Q: How does an antibody cover greasy helical surface while also satisfying the charged side chains and loop backbone beside it? That is the problem at this site on FliT, a flagellar protein from Salmonella typhi.

The target is MTSTVEFINRWQRIALLSQSLLELAQRGEWDLLLQQEVSYLQSIETVMEKQTPPGITRSIQDMVAGYIKQTLDNEQLLKGLLQQRLDELSSLIGQSTRQKSLNNAYGRLSGMLLVPDAPGAS

The starting antibody Fv is VH: QVQLVQSGAEVKKPGASVKVSCKAFGYTFLYSFIHWVRQAPGQGLEWVGWIFPFFGVTNYAQKFQGRVTMTRDTSISTAYMELSRLRSDDTAVYYCARDEVGDIFVEIWGQGTMVTVSS VL: DIQMTQSPSSVSASVGDRVTIACRASESIGKDLNWYQQRPGKAPQLLIYAASNLASGVPSRFSGSGSGTDFTLTINSLQPEDFATYYCQQDYILPWTFGGGTKLEIK

Structure prediction before any mutation:
Amino acid sequence: MTSTVEFINRWQRIALLSQSLLELAQRGEWDLLLQQEVSYLQSIETVMEKQTPPGITRSIQDMVAGYIKQTLDNEQLLKGLLQQRLDELSSLIGQSTRQKSLNNAYGRLSGMLLVPDAPGAS
Amino acid sequence: QVQLVQSGAEVKKPGASVKVSCKAFGYTFLYSFIHWVRQAPGQGLEWVGWIFPFFGVTNYAQKFQGRVTMTRDTSISTAYMELSRLRSDDTAVYYCARDEVGDIFVEIWGQGTMVTVSS
Amino acid sequence: DIQMTQSPSSVSASVGDRVTIACRASESIGKDLNWYQQRPGKAPQLLIYAASNLASGVPSRFSGSGSGTDFTLTINSLQPEDFATYYCQQDYILPWTFGGGTKLEIK
Repeated sequence: MTSTVEFINRWQRIALLSQSLLELAQRGEWDLLLQQEVSYLQSIETVMEKQTPPGITRSIQDMVAGYIKQTLDNEQLLKGLLQQRLDELSSLIGQSTRQKSLNNAYGRLSGMLLVPDAPGAS
Repeated sequence: QVQLVQSGAEVKKPGASVKVSCKAFGYTFLYSFIHWVRQAPGQGLEWVGWIFPFFGVTNYAQKFQGRVTMTRDTSISTAYMELSRLRSDDTAVYYCARDEVGDIFVEIWGQGTMVTVSS
Repeated sequence: DIQMTQSPSSVSASVGDRVTIACRASESIGKDLNWYQQRPGKAPQLLIYAASNLASGVPSRFSGSGSGTDFTLTINSLQPEDFATYYCQQDYILPWTFGGGTKLEIK
């Protein structure tokens, strides 16, 4: 009972954090987005480290799959927004120390997302 | 066109390990559970376990706990099942199968991989 | 684990016949019961999901019914391609468990 609730909550947390990251990107809250990245990565580590409890029903599997689909859809959109931000900054400010720092930060986040790269992406 | 394509047949000696691959085509690999099911010659179907490729989270039938490891490589949309300390009664065709949740499409099975364990 | 009991283990029938295959779960699984067809040397193919819904491309001569513990697969007006082995499978709770199979043979 409690282990089942905890299992669902692990996946729900990932989905909620992915939504938060996406919303921050859509609002241009880039500093907050990079701070929230830590919580998101920690939530993923928790899922990868903990075992699936026995007795997971089809209904629970469906619920978890829904959270995972939400997460992947959010990451797809987020990856696009991060790329747009990088292109925008490159066109405006050139290769400066600030630009290099921003490129590194956004590049790390984009490379840490779980969705696979699209064909031709760098 | 959705399909799962498995690696070729294997012949192993008792005590060895085998690793079977299952490559996914035509759908987003991360959205579905991959189940592994085996069938000994002339016998029925037996569930071995599943992996959810998104995080590599797994669940194994108790019979296989400690001997089976399921992994994946998301960059090539491939799932793996490794079975160690093989015995003659592990001789079977091993299938991977996609479990698409929430949207009821035809469930897709790989073609099967024959694993033969003999001295 | 939920035990799935399938009957009969084999049936002989002729083209045009109506065949009924039973499946019983050791405890209630609601409607979380699938039916598969397996031809010799081939992977299983999904026929029926959620007890009564036809999978894509499955002819309407196949039907499923039941809920709880007792389920039935019915094949109306058998065709030559229907001679195969049929399995029920519960997906209510892990582990997946399968019935022992029903071999449908030409009389």

A: Burying nonpolar surface generally helps, but polar groups stripped of water need new partners. All structures and binding outcomes here come from computation, not measurement. Numbering runs sequentially along each chain; H: and L: mark the binder's heavy and light chains, and target residues have no prefix.

Q: What does H:Y31→E do in CDR-H1?

A: The design ranks lower than the start, which remains the working design. An aromatic ring gives way to a negative charge, but neither version is placed reliably on FliT, so contacts cannot explain the drop.

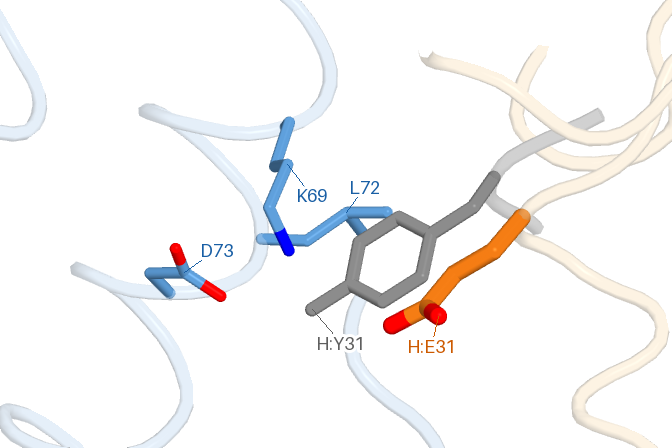
H:Y31→E is shown with the old side chain gray, the new one orange, and target K69, L72 and D73 blue. Each close-up shows one of several predicted models, with close polar atoms joined by dashes; a bond that most other predictions lack is treated as absent in the text.

Q: And H:Y31→L with H:V101→R in CDR-H3?

A: This pair also comes out behind in the prediction and is dropped. It removes a ring and adds a positive charge, but the binding position is still too uncertain to interpret.

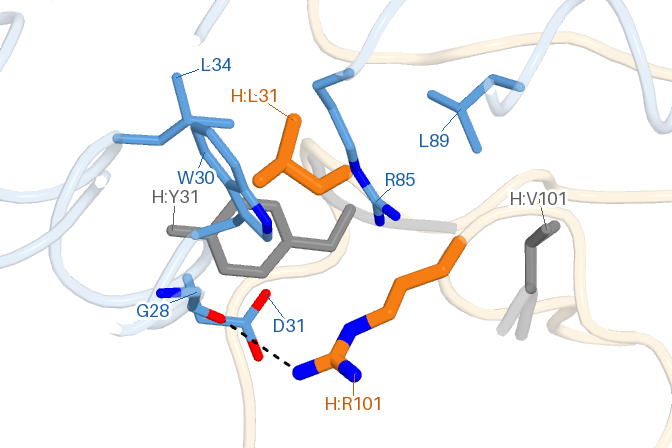
H:V101→R and H:Y31→L appear with target W30, D31, L34 and R85, the old binder overlaid on the new pose.

Q: What about H:D99→E in CDR-H3 with L:L94→T in CDR-L3?

A: Predicted affinity increases greatly, making this the working design. A well-defined complex emerges: H:E99 forms a salt bridge with R58, while L:T94 hydrogen-bonds to the backbone of G55 and I56 and pairs its own backbone with I56. Glutamate's extra reach and threonine's hydroxyl may both help, though their shares cannot be separated.

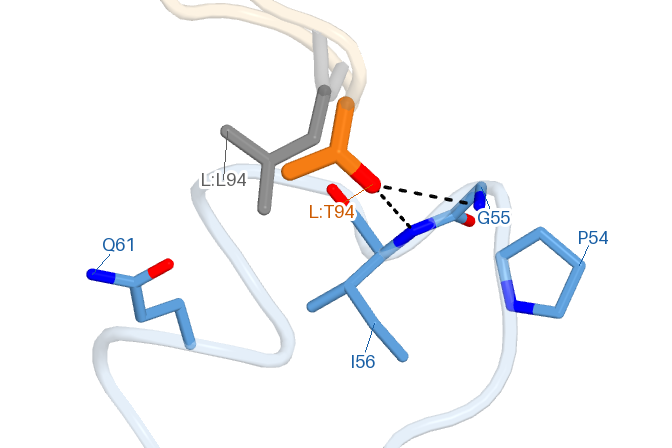
L:L94→T is shown beside target P54, G55, I56 and Q61.

Q: What follows from H:F54→Y in CDR-H2, L:D32→N in CDR-L1 and L:T94→Q?

A: The design ranks higher, and all three carry forward. H:F54 lies against L72, M112 and L113; tyrosine meets L72, E75 and L114 and adds hydrogen bonds to E75 and the M112 backbone, plausibly suiting a partly polar patch. L:N32 touches R58 as the aspartate does. L:Q94 keeps the backbone pairing with I56 but trades threonine's other loop bonds for one to Q61.

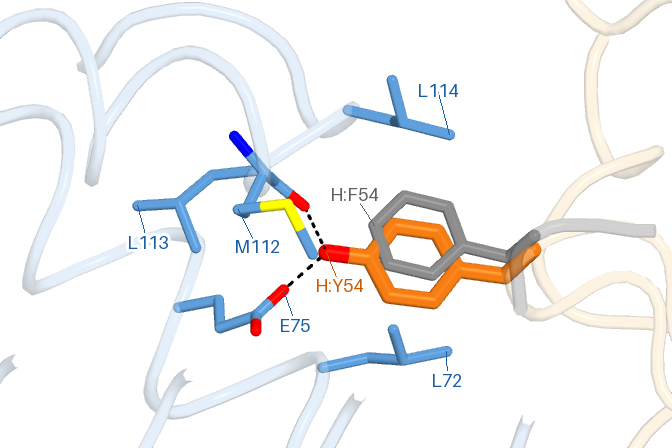
H:F54→Y is shown among target L72, E75, M112, L113 and L114.

Q: How does H:Y31→L fare alongside H:N59→Y in CDR-H2?

A: It is predicted to bind much more weakly, so neither is kept. Position H:31 still touches L72, and H:Y59 retains T52 while adding P54 and a bond to the G55 backbone. Elsewhere, however, H:Y54 loses its E75 bond, H:F55 leaves I44 and H:V101 leaves K69. The new contacts may come at the expense of the wider fit.

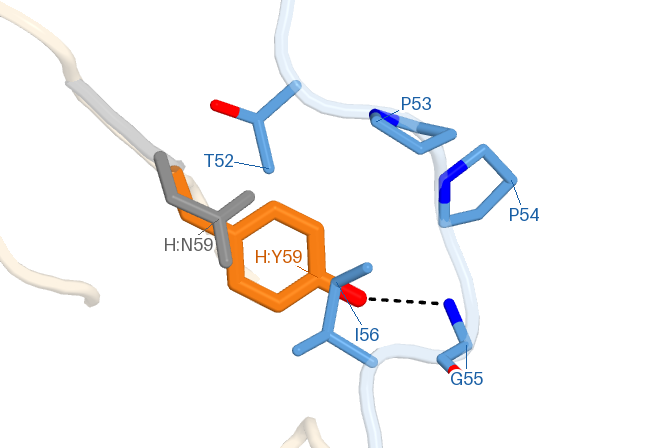
H:N59→Y is shown along the target loop from T52 to I56.

Q: What happens with H:F33→T in CDR-H1 and H:V101→E?

A: Predicted affinity decreases sharply, and the working design stands. H:F33 grazes Q61, A65 and I68, and H:V101 rests on A65 and K69, whereas neither replacement holds a steady contact. The salt bridge from H:E99 to R58 also goes, although H:D103 gains one. Placing an acid where valine touches a lysine does not guarantee an ion pair.

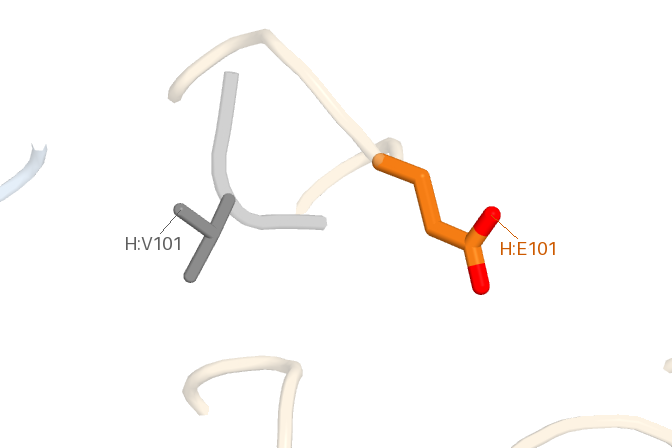
H:V101→E is shown with the old binder overlaid on the new pose.

Q: And H:F55→S in CDR-H2, combined with H:E99→S and L:Q94→T?

A: That design ranks far lower and is discarded. It no longer has a reliable placement on FliT. Beforehand, H:F55 nestles among W11, I44, V47 and M48, H:E99 pairs with R58, and L:Q94 bonds to I56 and Q61. Giving up nonpolar burial and a charge pair together is a plausible cause, but no mutation is isolated.

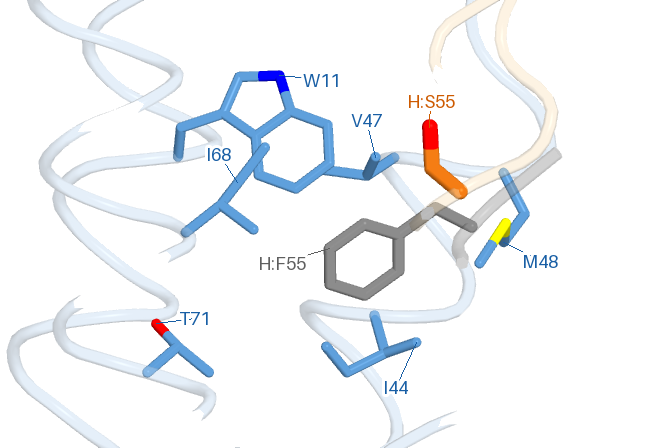
H:F55→S is shown with target W11, I44, V47, M48, I68 and T71.

Q: What do H:V101→L, L:D32's replacement L:N32→F, and L:Q94→T do together?

A: They come out ahead in the prediction and enter the working design. The longer H:L101 reaches I68 as well as A65 and K69. L:F32 keeps the R58 contact, now offering a ring, a common partner for arginine. L:T94 exchanges the Q61 bond for its earlier bonds to the G55 and I56 backbone. Any of these could contribute.

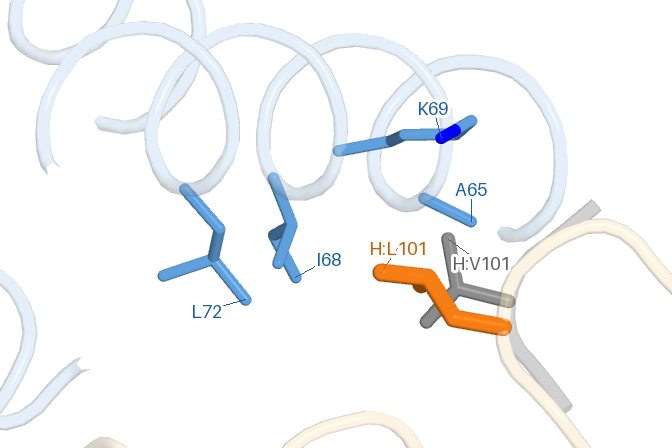
H:V101→L is shown beside target A65, I68, K69 and L72.

Q: What about H:L30→T in CDR-H1 with H:F55→L?

A: Binding is predicted to be weaker, and the pair is set aside. H:T30 keeps L114 and adds V115. H:L55 retains W11 and I44 and picks up M48, but lacks the ring's contacts with I14, V47 and L72. H:Y54 also loses its hold on L114, so the cost may be spread across CDR-H2.

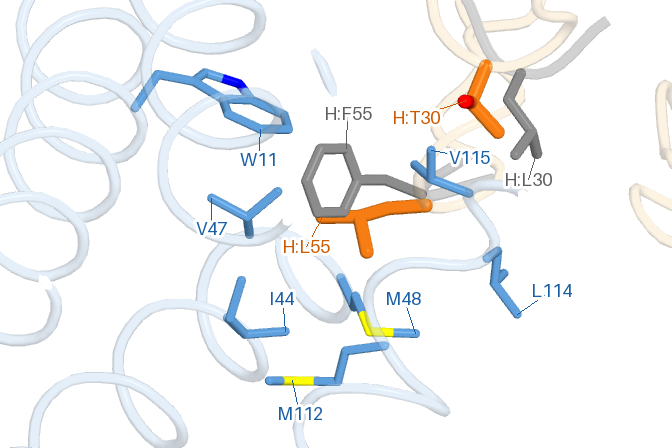
H:F55→L and H:L30→T appear with target W11, I44, V47, M48, L114 and V115.

Q: How do H:I104→S in CDR-H3 and L:I29→V in CDR-L1 compare?

A: Predicted affinity increases, and both are retained. H:I104 only brushes R58 and D62, while serine hydrogen-bonds to D62, suggesting that a small polar group suits these charged surroundings. L:D91 also settles against R58. Position L:29 has no steady target contact either way, so any effect there is probably indirect.

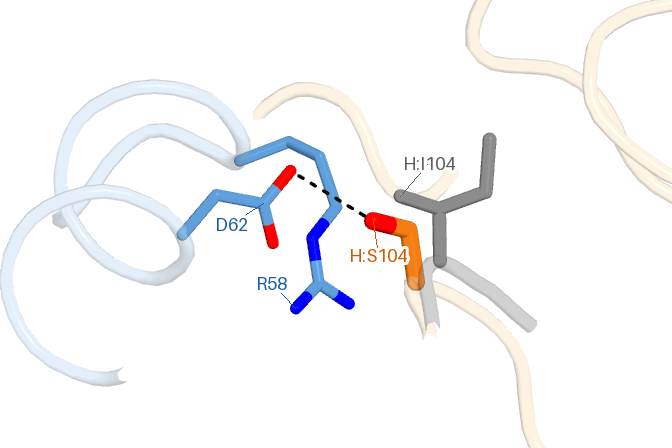
H:I104→S is shown with target R58 and D62.

Q: What comes of H:Y54→H and H:N59→L, plus L:D91→W in CDR-L3?

A: The design falls far behind in the prediction and is not adopted. In the working design, H:Y54 bonds to E75 and the L114 backbone, H:N59 touches T52, and L:D91 forms a salt bridge with R58. With all three replaced, no dependable complex emerges. Lost polar partners or tryptophan's bulk could be responsible.

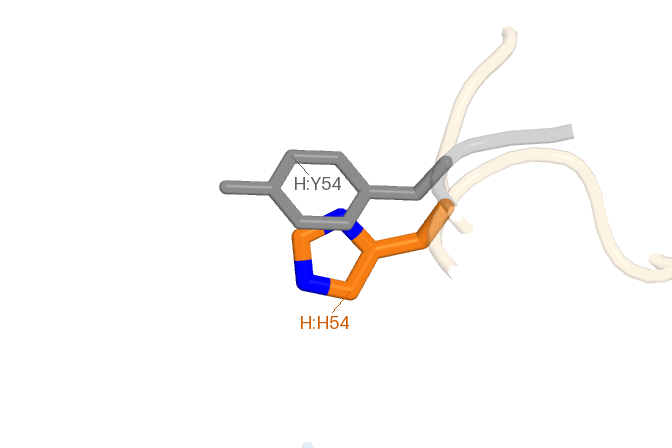
H:Y54→H is shown with the old binder superimposed on the new pose.

Q: And H:F55→L paired with H:E100→L in CDR-H3?

A: The ranking is essentially unchanged, so the working design stays. H:L55 preserves the contacts with W11, I44 and V47 and adds M48, while neither residue at H:100 steadily touches FliT. Leucine seems able to cover this nonpolar patch in this setting.

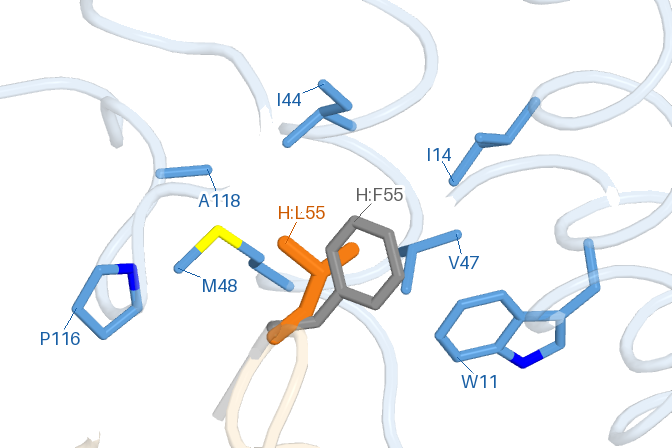
H:F55→L is shown among target W11, I14, I44, V47 and M48.

Q: What does H:L30→T do with H:F105→K in CDR-H3?

A: This design ranks slightly higher, and both carry forward. H:L30 skims L72 and L114, threonine skims only L72, and H:105 has no steady contact before or after. H:S104 comes to rest on R58, but the contacts offer no clear explanation for the small gain.

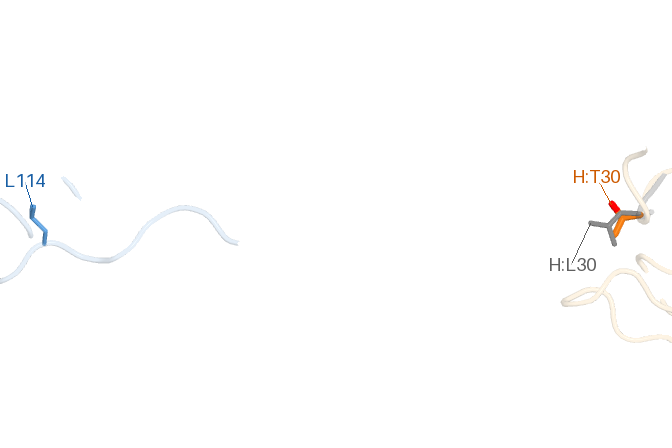
H:L30→T is shown with target L114.

Q: What about H:F52→I alone, in CDR-H2?

A: It is predicted to bind slightly more tightly and joins the working design. Phenylalanine touches I68 and L72; isoleucine touches I68 and W11. H:F55 gains I68 and H:W50 gains T52, although L:T94 loses its G55 bond. The compact, branched side chain may let its neighbors settle a little better.

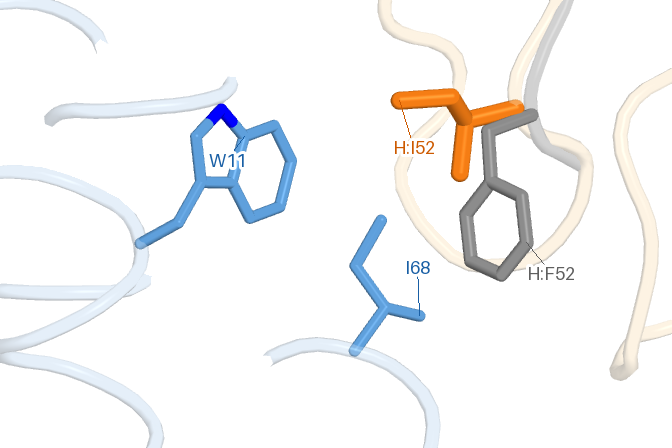
H:F52→I appears with target W11 and I68, the old binder overlaid on the new pose.

Q: How do H:F55→A, H:E99→W and L:T94→L fare?

A: Predicted affinity stays about level, and none is kept. H:A55 retains only W11 from the ring's broad patch. H:W99 lies against Q61 and A65, giving up the R58 salt bridge and Q61 hydrogen bond but removing a negative charge near D62. L:L94 keeps the I56 backbone pairing and leans on I56 and Q61. New packing and reduced repulsion may offset the losses.

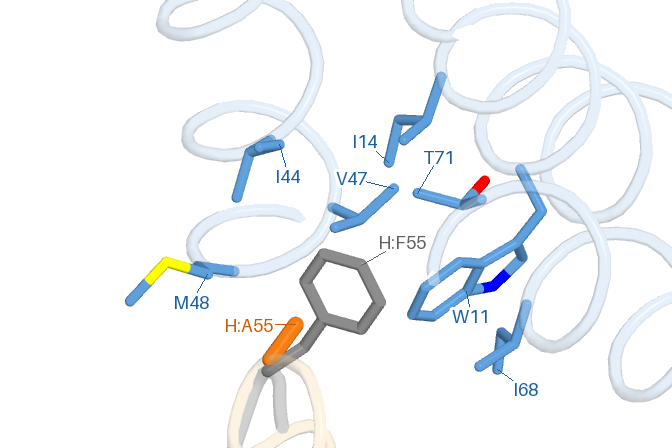
H:F55→A is shown with target W11, I14, I44, V47 and I68.

Q: Which design is best overall?

A: The one completed by H:F52→I, which ranks far higher than the start and has a confidently predicted interface. It also carries H:L30→T, H:F54→Y, H:D99→E, H:V101→L, H:I104→S, H:F105→K, L:I29→V, L:D32→F and L:L94→T.

Its sequence is VH: QVQLVQSGAEVKKPGASVKVSCKAFGYTFTYSFIHWVRQAPGQGLEWVGWIIPYFGVTNYAQKFQGRVTMTRDTSISTAYMELSRLRSDDTAVYYCAREELGDSKVEIWGQGTMVTVSS VL: DIQMTQSPSSVSASVGDRVTIACRASESVGKFLNWYQQRPGKAPQLLIYAASNLASGVPSRFSGSGSGTDFTLTINSLQPEDFATYYCQQDYITPWTFGGGTKLEIK

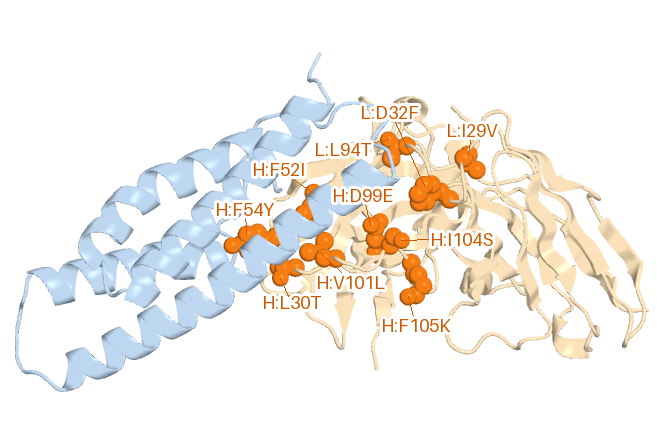
The whole complex shows the target in pale blue and the binder in pale orange, with side chains that differ from the start as orange spheres.

Q: So what does this target want from a binder?

A: The predictions favor nonpolar side chains against the helices: H:I52 on W11 and I68, H:F55 across W11, I14, I44 and V47, and H:L101 along A65, I68 and K69. Beside these, they favor tyrosines that both pack and hydrogen-bond, with H:Y31 reaching D73 and H:Y54 reaching E75. Around R58, the favored set is acidic H:E99 and L:D91, aromatic L:F32 and small, polar H:S104, while L:T94 bonds to the loop backbone at I56.

Most of these preferences rest on grouped mutations, and neither the H:55 ring nor the H:99 acid appears indispensable when other packing is supplied. The predictions argue against glutamate at H:31 and, less directly, against leucine there, a charge at H:101, serines at both H:55 and H:99, or replacing H:Y54, H:N59 and L:D91 together.